Scientist: How does a small helical binder cover exposed hydrophobic side chains while satisfying the polar backbone beside them? That is the problem at this site on the walnut (Juglans regia) non-functional pseudokinase ZRK2-like.

The target is: MAREIANAISYLHTAFSRPIIHNNIEPQNIFIDCHGVPKLTGFSNSLIIPEGETHVKDDSYDRKFSWPRRLLCPHYRKTGCITEKTDVYSFGVTLLRILATNTKVYPVILAGELRGAGVEQQIQAVRDLAIRCMKEEPMERPTMVDVTKELRRIEKSIP

The starting minibinder is: MTLKELFEEYKKGNLTQKEVVAQIGSQAAPGQTKDPKVDAFLKKPGIKKADPEEVFEELEKLL

The predicted pose of the binder on its target:
């Protein structure tokens, strides 16, 4: 699940001539369809970075976020700037929220059901990845391409 | 939501162009879409690195 969603976000960021930013990554905007495919939804906050620009400056006070202010990207809170790294931060918060909410269901997060030795190592690797996604400085955060690659590596580390 | 349903909601004013394009784009990632019209369209060579507004316009023509 997590890798498929990370790949969908990376595709939005990289596949078109201008990046598309979801701008509201959270657990409530992720669901599993009737074919078992994880889907991203909730695009009401989405933005397209203008040609030749690196960010969208949000100077609106009307924007609604599902996350409380303390969980929003700190760069956004300080500057109003929305970038691909805004989605990376929110994805990190999403991973930590899911891991913290119910430890009995974290196998569902990674690839449905995970069994055997190394599950605790995989959970710690996902937590470490989420912390990197939540670095205060946006340039220290991985890209969603990097996040997708790391999640694939973690999935393959099952003994 | 199908491609047809997304464009119907757009015509009703319930979705913006940006919302439709973003949702279609997220579903185009490998392993996401089950809609063969979307999949076939987004695999066309001219779509790689296309502008999001042009992608919207081309998909709208297919309906």

Colleague: The structures here are models, so every effect on binding is a prediction too. Initially, the binder's second helix lies against target Ala8, Tyr11, Leu12 and Phe43. Binder residues 49 to 55 meet the target loop around Phe16, Ser17 and Arg18.

Scientist: A quick check on P30Y: predicted gain, loss, or wash?

Colleague: A wash, so the baseline stands. Binder Pro30, in the second helix, rests on target Tyr11. Tyrosine instead reaches target Glu4, Ala8 and Lys39 and hydrogen-bonds to the Leu40 backbone. Binder Ser26 loses its packing, which may offset those additions.

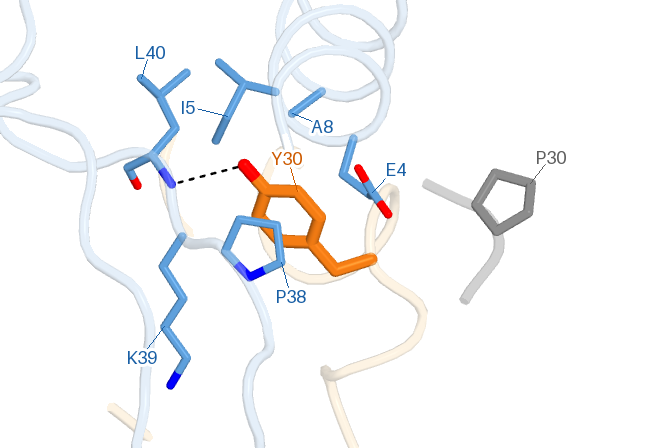
P30Y near target Glu4, Ala8, Lys39 and Leu40, with the old side chain gray, the new one orange and target residues blue. Here and below, any dashes link polar atoms that lie close in one sampled model; the text counts only contacts that most of the models share.

Scientist: Should A28S be expected to gain binding?

Colleague: No, it is predicted to be far worse, with no reliable bound structure. Binder Ala28 sits against target Tyr11. A hydroxyl may be unwelcome beside that ring, or serine may weaken the helix.

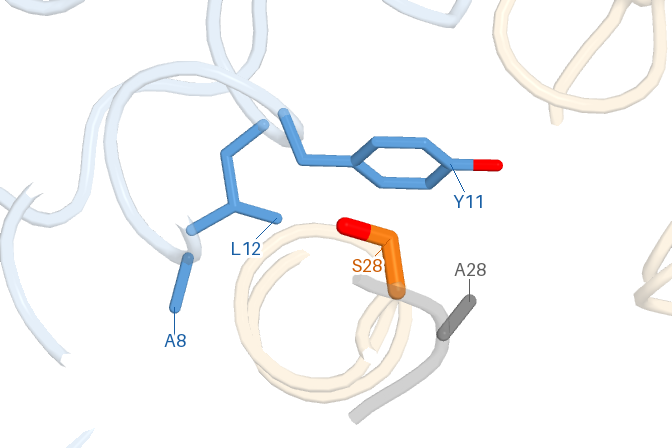
A28S overlaid on the earlier pose, near target Ala8, Tyr11 and Leu12.

Scientist: Would E19S, Q23E and A50S together be worth keeping?

Colleague: No, predicted binding falls sharply, and no convincing complex forms. Binder Glu19 and Gln23 cover target Phe43, while Ala50 pairs with target Ser17 through its backbone. Shortening one side chain and charging another beside the ring could be costly, but the effects are inseparable.

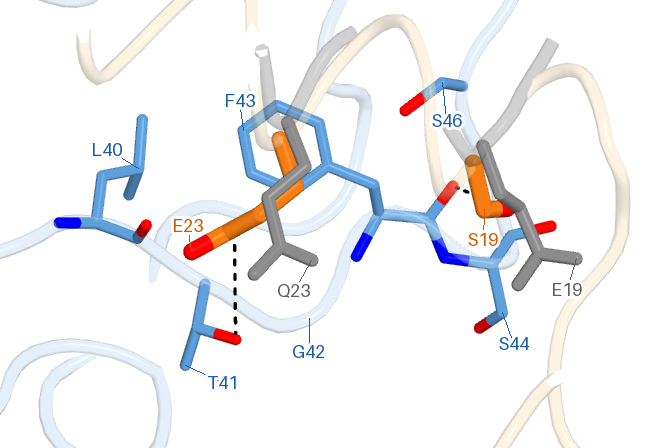
E19S and Q23E near target Phe43, Ser44 and Ser46.

Scientist: What is expected of P30T relative to the baseline?

Colleague: Likely improved, and it becomes the baseline. Binder residue 30 moves from target Tyr11 to Glu4. Binder Ala29 gains a backbone hydrogen bond to target Asn7, and binder Val21 reaches target Phe16, although Ala28 leaves the tyrosine. Removing proline may let the helix settle differently.

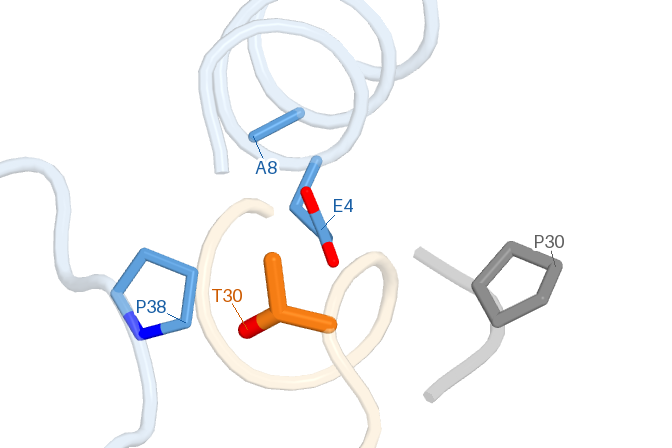
P30T with the old binder overlaid on the new pose, near target Glu4, Ala8 and Pro38.

Scientist: Would combining A22D, S26F and Q32E hurt the binder's grip?

Colleague: Yes, severely in the prediction, which cannot place the binder reliably. Binder Ala22 and Ser26 touch target Phe43, and Gln32 hydrogen-bonds to the target's Pro38 backbone. Buried charge, crowding or loss of the amide donor could each contribute.

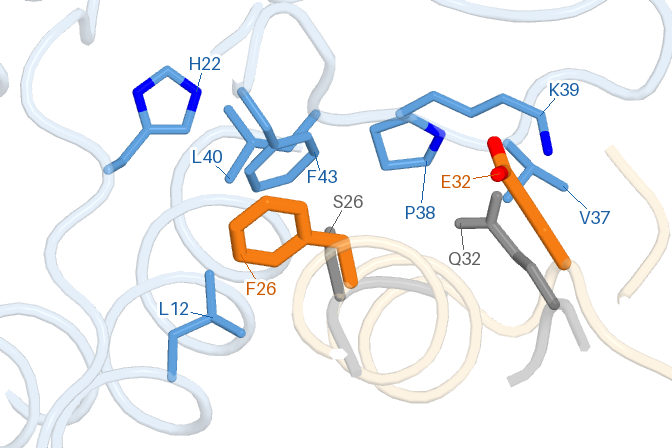
S26F and Q32E overlaid on the earlier pose, near target Leu12, Pro38, Lys39 and Phe43.

Scientist: Claim: the variant with E19Y, G25I and P52T beats the baseline. Agree or disagree?

Colleague: Disagree; it is predicted to bind far worse, and its position is uncertain. Binder Glu19 hydrogen-bonds to the target's Ser44 backbone, Gly25 skims target Tyr11 and Leu12, and Pro52 nestles among target Phe16, Arg18, Ile20 and Ile48. Disturbing any of these might explain it.

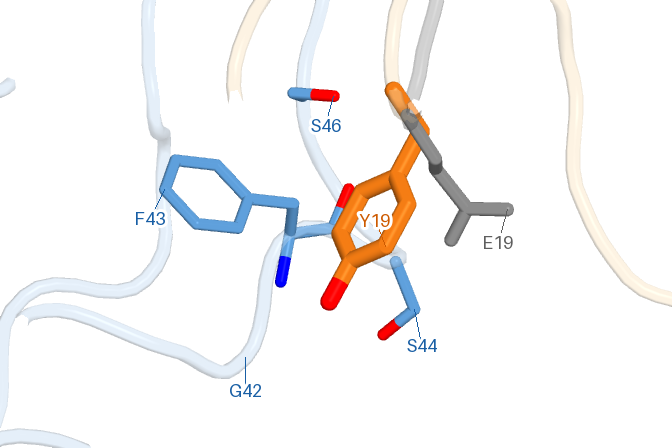
E19Y overlaid on the earlier pose, near target Phe43, Ser44 and Ser46.

Scientist: And A29L: predicted gain, loss, or wash?

Colleague: A large loss, with no dependable binding arrangement. Binder Ala29 fits against target Ala8 and Tyr11 while its backbone bonds to Asn7. Leucine probably needs more room than that close approach allows.

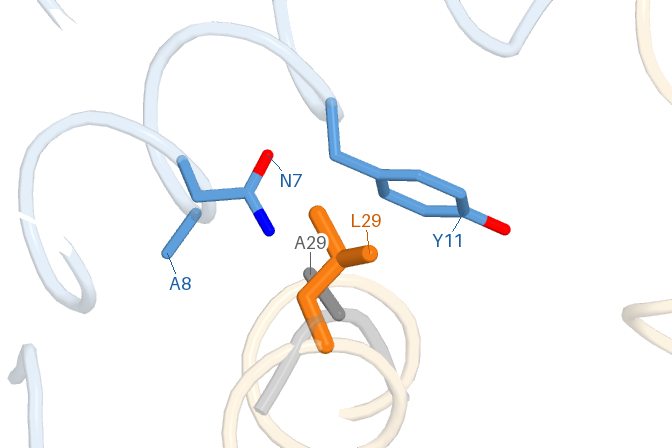
A29L near target Asn7, Ala8 and Tyr11.

Scientist: Does Q32M count as a predicted gain in binding?

Colleague: No, it is neutral and is not kept. In its loop, binder Gln32 touches target Val37 and Lys39 and bonds to the Pro38 backbone. Methionine only grazes that lysine. New backbone hydrogen bonds from binder Leu42 and Lys48 may compensate.

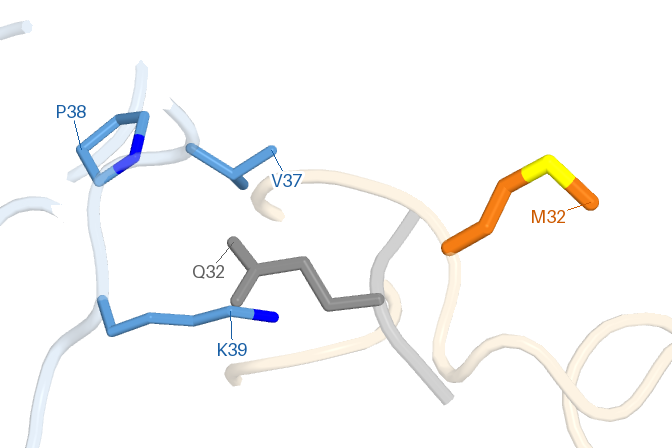
Q32M near target Val37, Pro38 and Lys39.

Scientist: If A22I, S26I and I47D were adopted, would they earn their place?

Colleague: No, predicted binding declines. Both new isoleucines keep contact with target Phe43, with residue 22 adding target Leu12 and Ile20, and residue 26 adding Ala8 and Leu40. However, Asp47 gives up the binder's Ile47 contact with target Phe16. That loss may outweigh the extra packing, though it is not isolated.

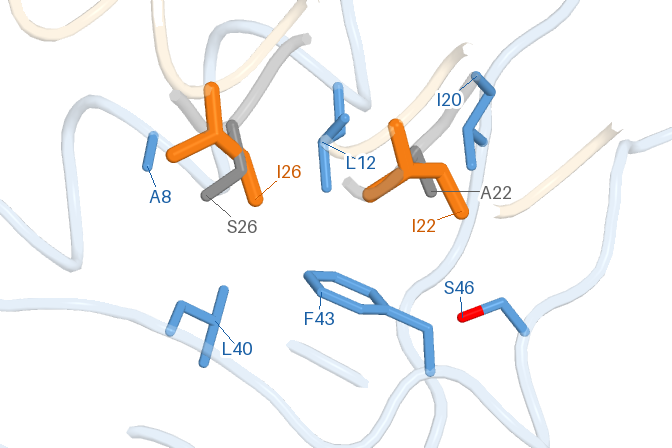
S26I and A22I near target Ala8, Leu12, Ile20, Leu40 and Phe43.

Scientist: Give me the expected outcome of A22V.

Colleague: Likely much impaired, without a credible complex. Binder Ala22 faces target Phe43. Branching might disturb the fit, yet the variant carrying the larger isoleucine still docks, so size alone does not explain this.

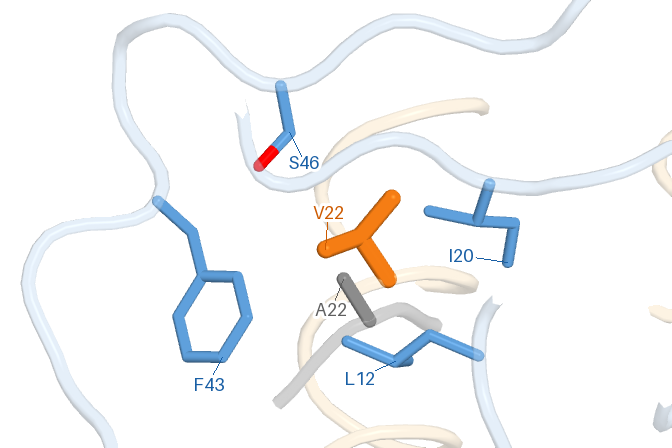
A22V near target Leu12, Ile20 and Phe43.

Scientist: Would I47L weaken the hold on the target?

Colleague: No, it is predicted to improve it, and is carried forward. Both side chains meet target Phe16 from the binder's fourth helix. Binder Leu42 and Lys48 gain backbone hydrogen bonds to target Tyr11 and Ala15, while Gln32 loses its bond. Leucine's shape may seat this region better.

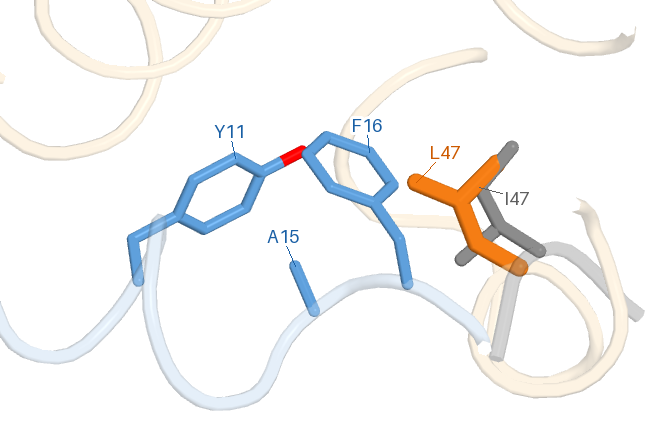
I47L near target Tyr11, Ala15 and Phe16.

Scientist: Suppose I claim that G25W, Q32A and P52E make a better binder. Do you agree?

Colleague: I disagree; the prediction is far worse, with no settled placement. Binder Gly25 and Gln32 only brush the target, but tryptophan adds great bulk near target Tyr11. Glu52 brings charge where proline meets target Phe16, Ile20 and Ile48. Both are plausible causes.

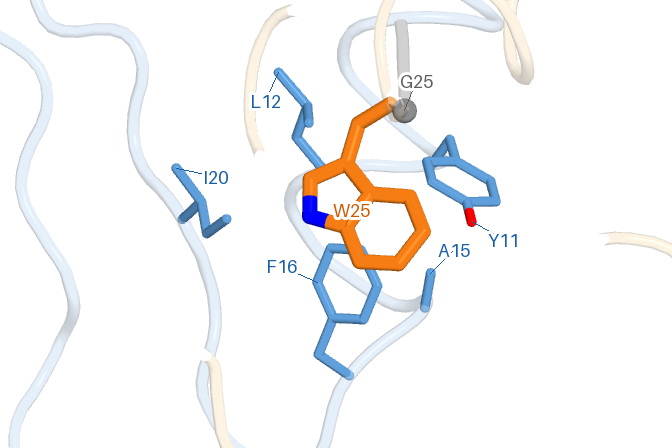
G25W overlaid on the earlier pose, near target Tyr11, Leu12 and Phe16.

Scientist: Is A29K a predicted gain, loss, or wash?

Colleague: A heavy loss, and the binder cannot be positioned confidently. Lysine, like leucine, far exceeds the methyl group that fits against target Ala8 and Tyr11. Similar results with charged and hydrophobic replacements suggest limited space.

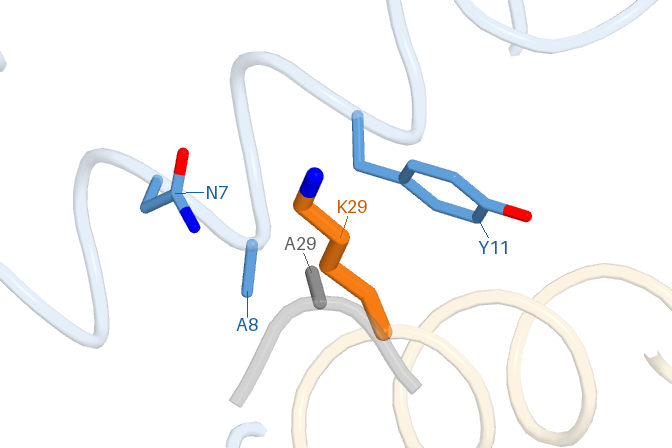
A29K near target Asn7, Ala8 and Tyr11.

Scientist: Should D51S be considered a gain-of-binding variant?

Colleague: Yes, by prediction, and it is the new baseline. This binder loop residue keeps its backbone bond to target Ser17 but loses its salt bridge to Arg18. Binder Glu53 takes over that bridge, and Pro52 packs against the arginine. One acidic partner may be enough.

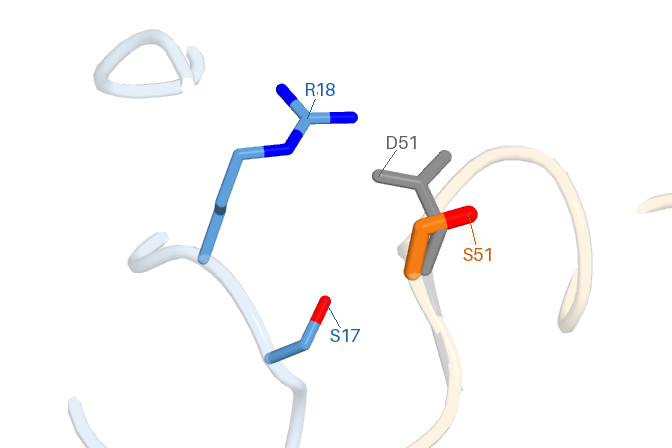
D51S near target Ser17 and Arg18.

Scientist: Would S26D be worth keeping for binding?

Colleague: No, predicted binding drops steeply, leaving no trustworthy complex. Binder Ser26 lies lightly against target Ala8, Leu12, Leu40 and Phe43. A carboxylate there would probably shed water without finding a compensating partner.

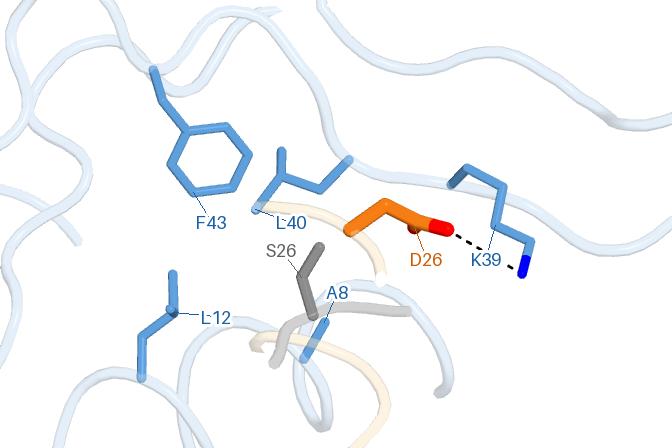
S26D near target Ala8, Leu12, Leu40 and Phe43.

Scientist: How are G25M, T30I and L47F expected to compare with the baseline?

Colleague: Likely far weaker, with no well-defined docking. Binder Gly25 grazes target Tyr11, Thr30 touches target Glu4 and Ala8, and Leu47 meets target Phe16. All the replacements are larger, so crowding is possible, but this variant cannot show where.

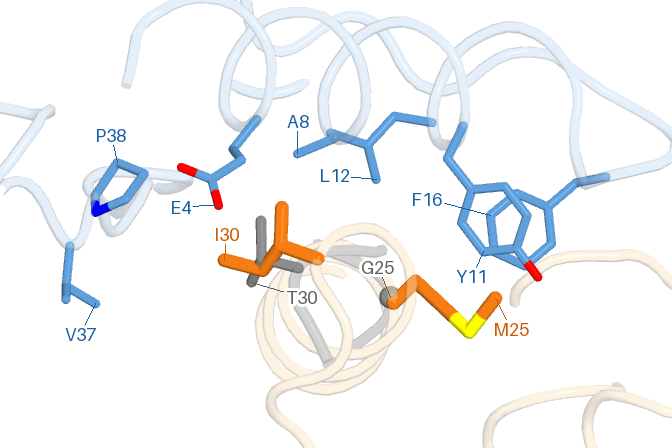
T30I and G25M near target Glu4, Ala8, Tyr11 and Leu12.

Scientist: Would Q23H, L42M and A50L loosen the grip?

Colleague: No, they are predicted to tighten it, and all are kept. Binder His23 stays on target Phe43, and Leu50 preserves the backbone bonds to target Ser17. Met42, in the binder's third helix, retains its bond to target Tyr11 and adds packing on Tyr11 and Phe16. Flexible methionine suits aromatic surfaces, but the credit cannot be divided.

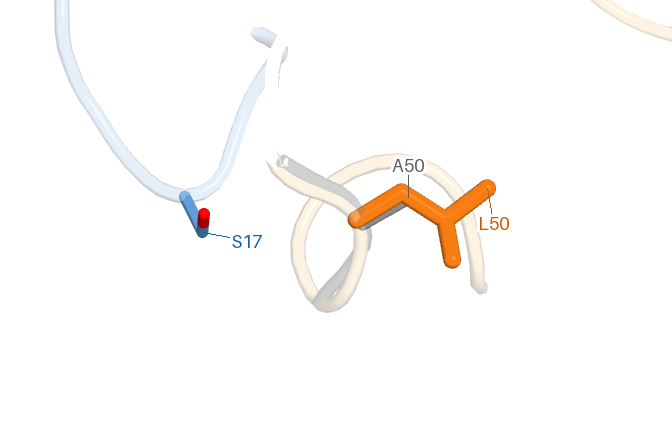
A50L near target Ser17.

Scientist: Claim: T16S, T30I and T33V improve on the baseline. Agree or disagree?

Colleague: Agree, the variant is predicted to bind better and is adopted. Binder loop residues 16 and 33 have no lasting target contact before or after. Ile30 touches target Glu4 as threonine does, and binder Gln32 loses the Pro38 bond it regained in the previous variant. These contacts do not explain the gain. They do show that Ile30 can be accommodated, pointing toward G25M or L47F in the earlier combination.

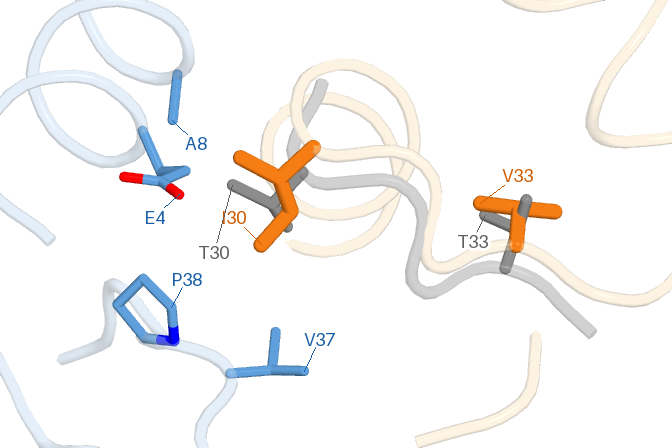
T30I and T33V near target Glu4, Ala8, Val37 and Pro38.

Scientist: Which design is best overall?

Colleague: That last variant, with a confidently modelled interface and far better predicted binding than the start.

Its sequence is: MTLKELFEEYKKGNLSQKEVVAHIGSQAAIGQVKDPKVDAFMKKPGLKKLSPEEVFEELEKLL

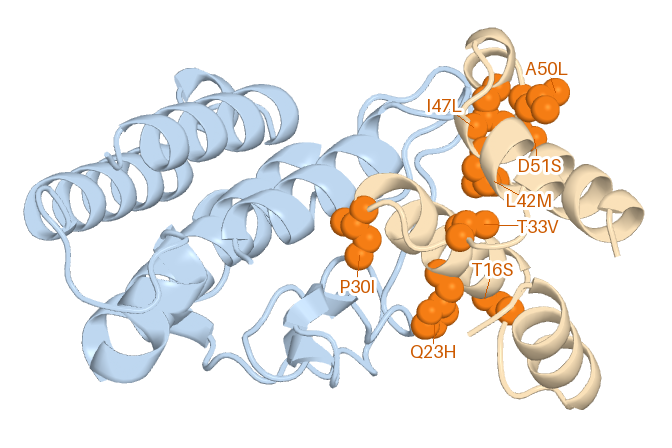
The final complex, with the target pale blue, the binder pale orange and side chains that differ from the start as orange spheres.

Scientist: So what does this target want from a binder?

Colleague: The predictions favor nonpolar cover for target Phe16, supplied by binder Val21, Met42, Leu47, Pro52 and Val55. Target Phe43 is met by binder Glu19, Ala22 and His23. Binder residues 48, 50 and 51 hydrogen-bond along the target loop around Ser17, largely through backbone, and Glu53 supplies the acid for target Arg18.

They also favor keeping alanine at binder positions 22, 28 and 29, and threonine or isoleucine over proline at 30. Avoid long side chains at 29 and an acid at 26. Be wary of replacing binder Gly25 or Pro52, or putting charge at 47, although that evidence comes only from combined mutations.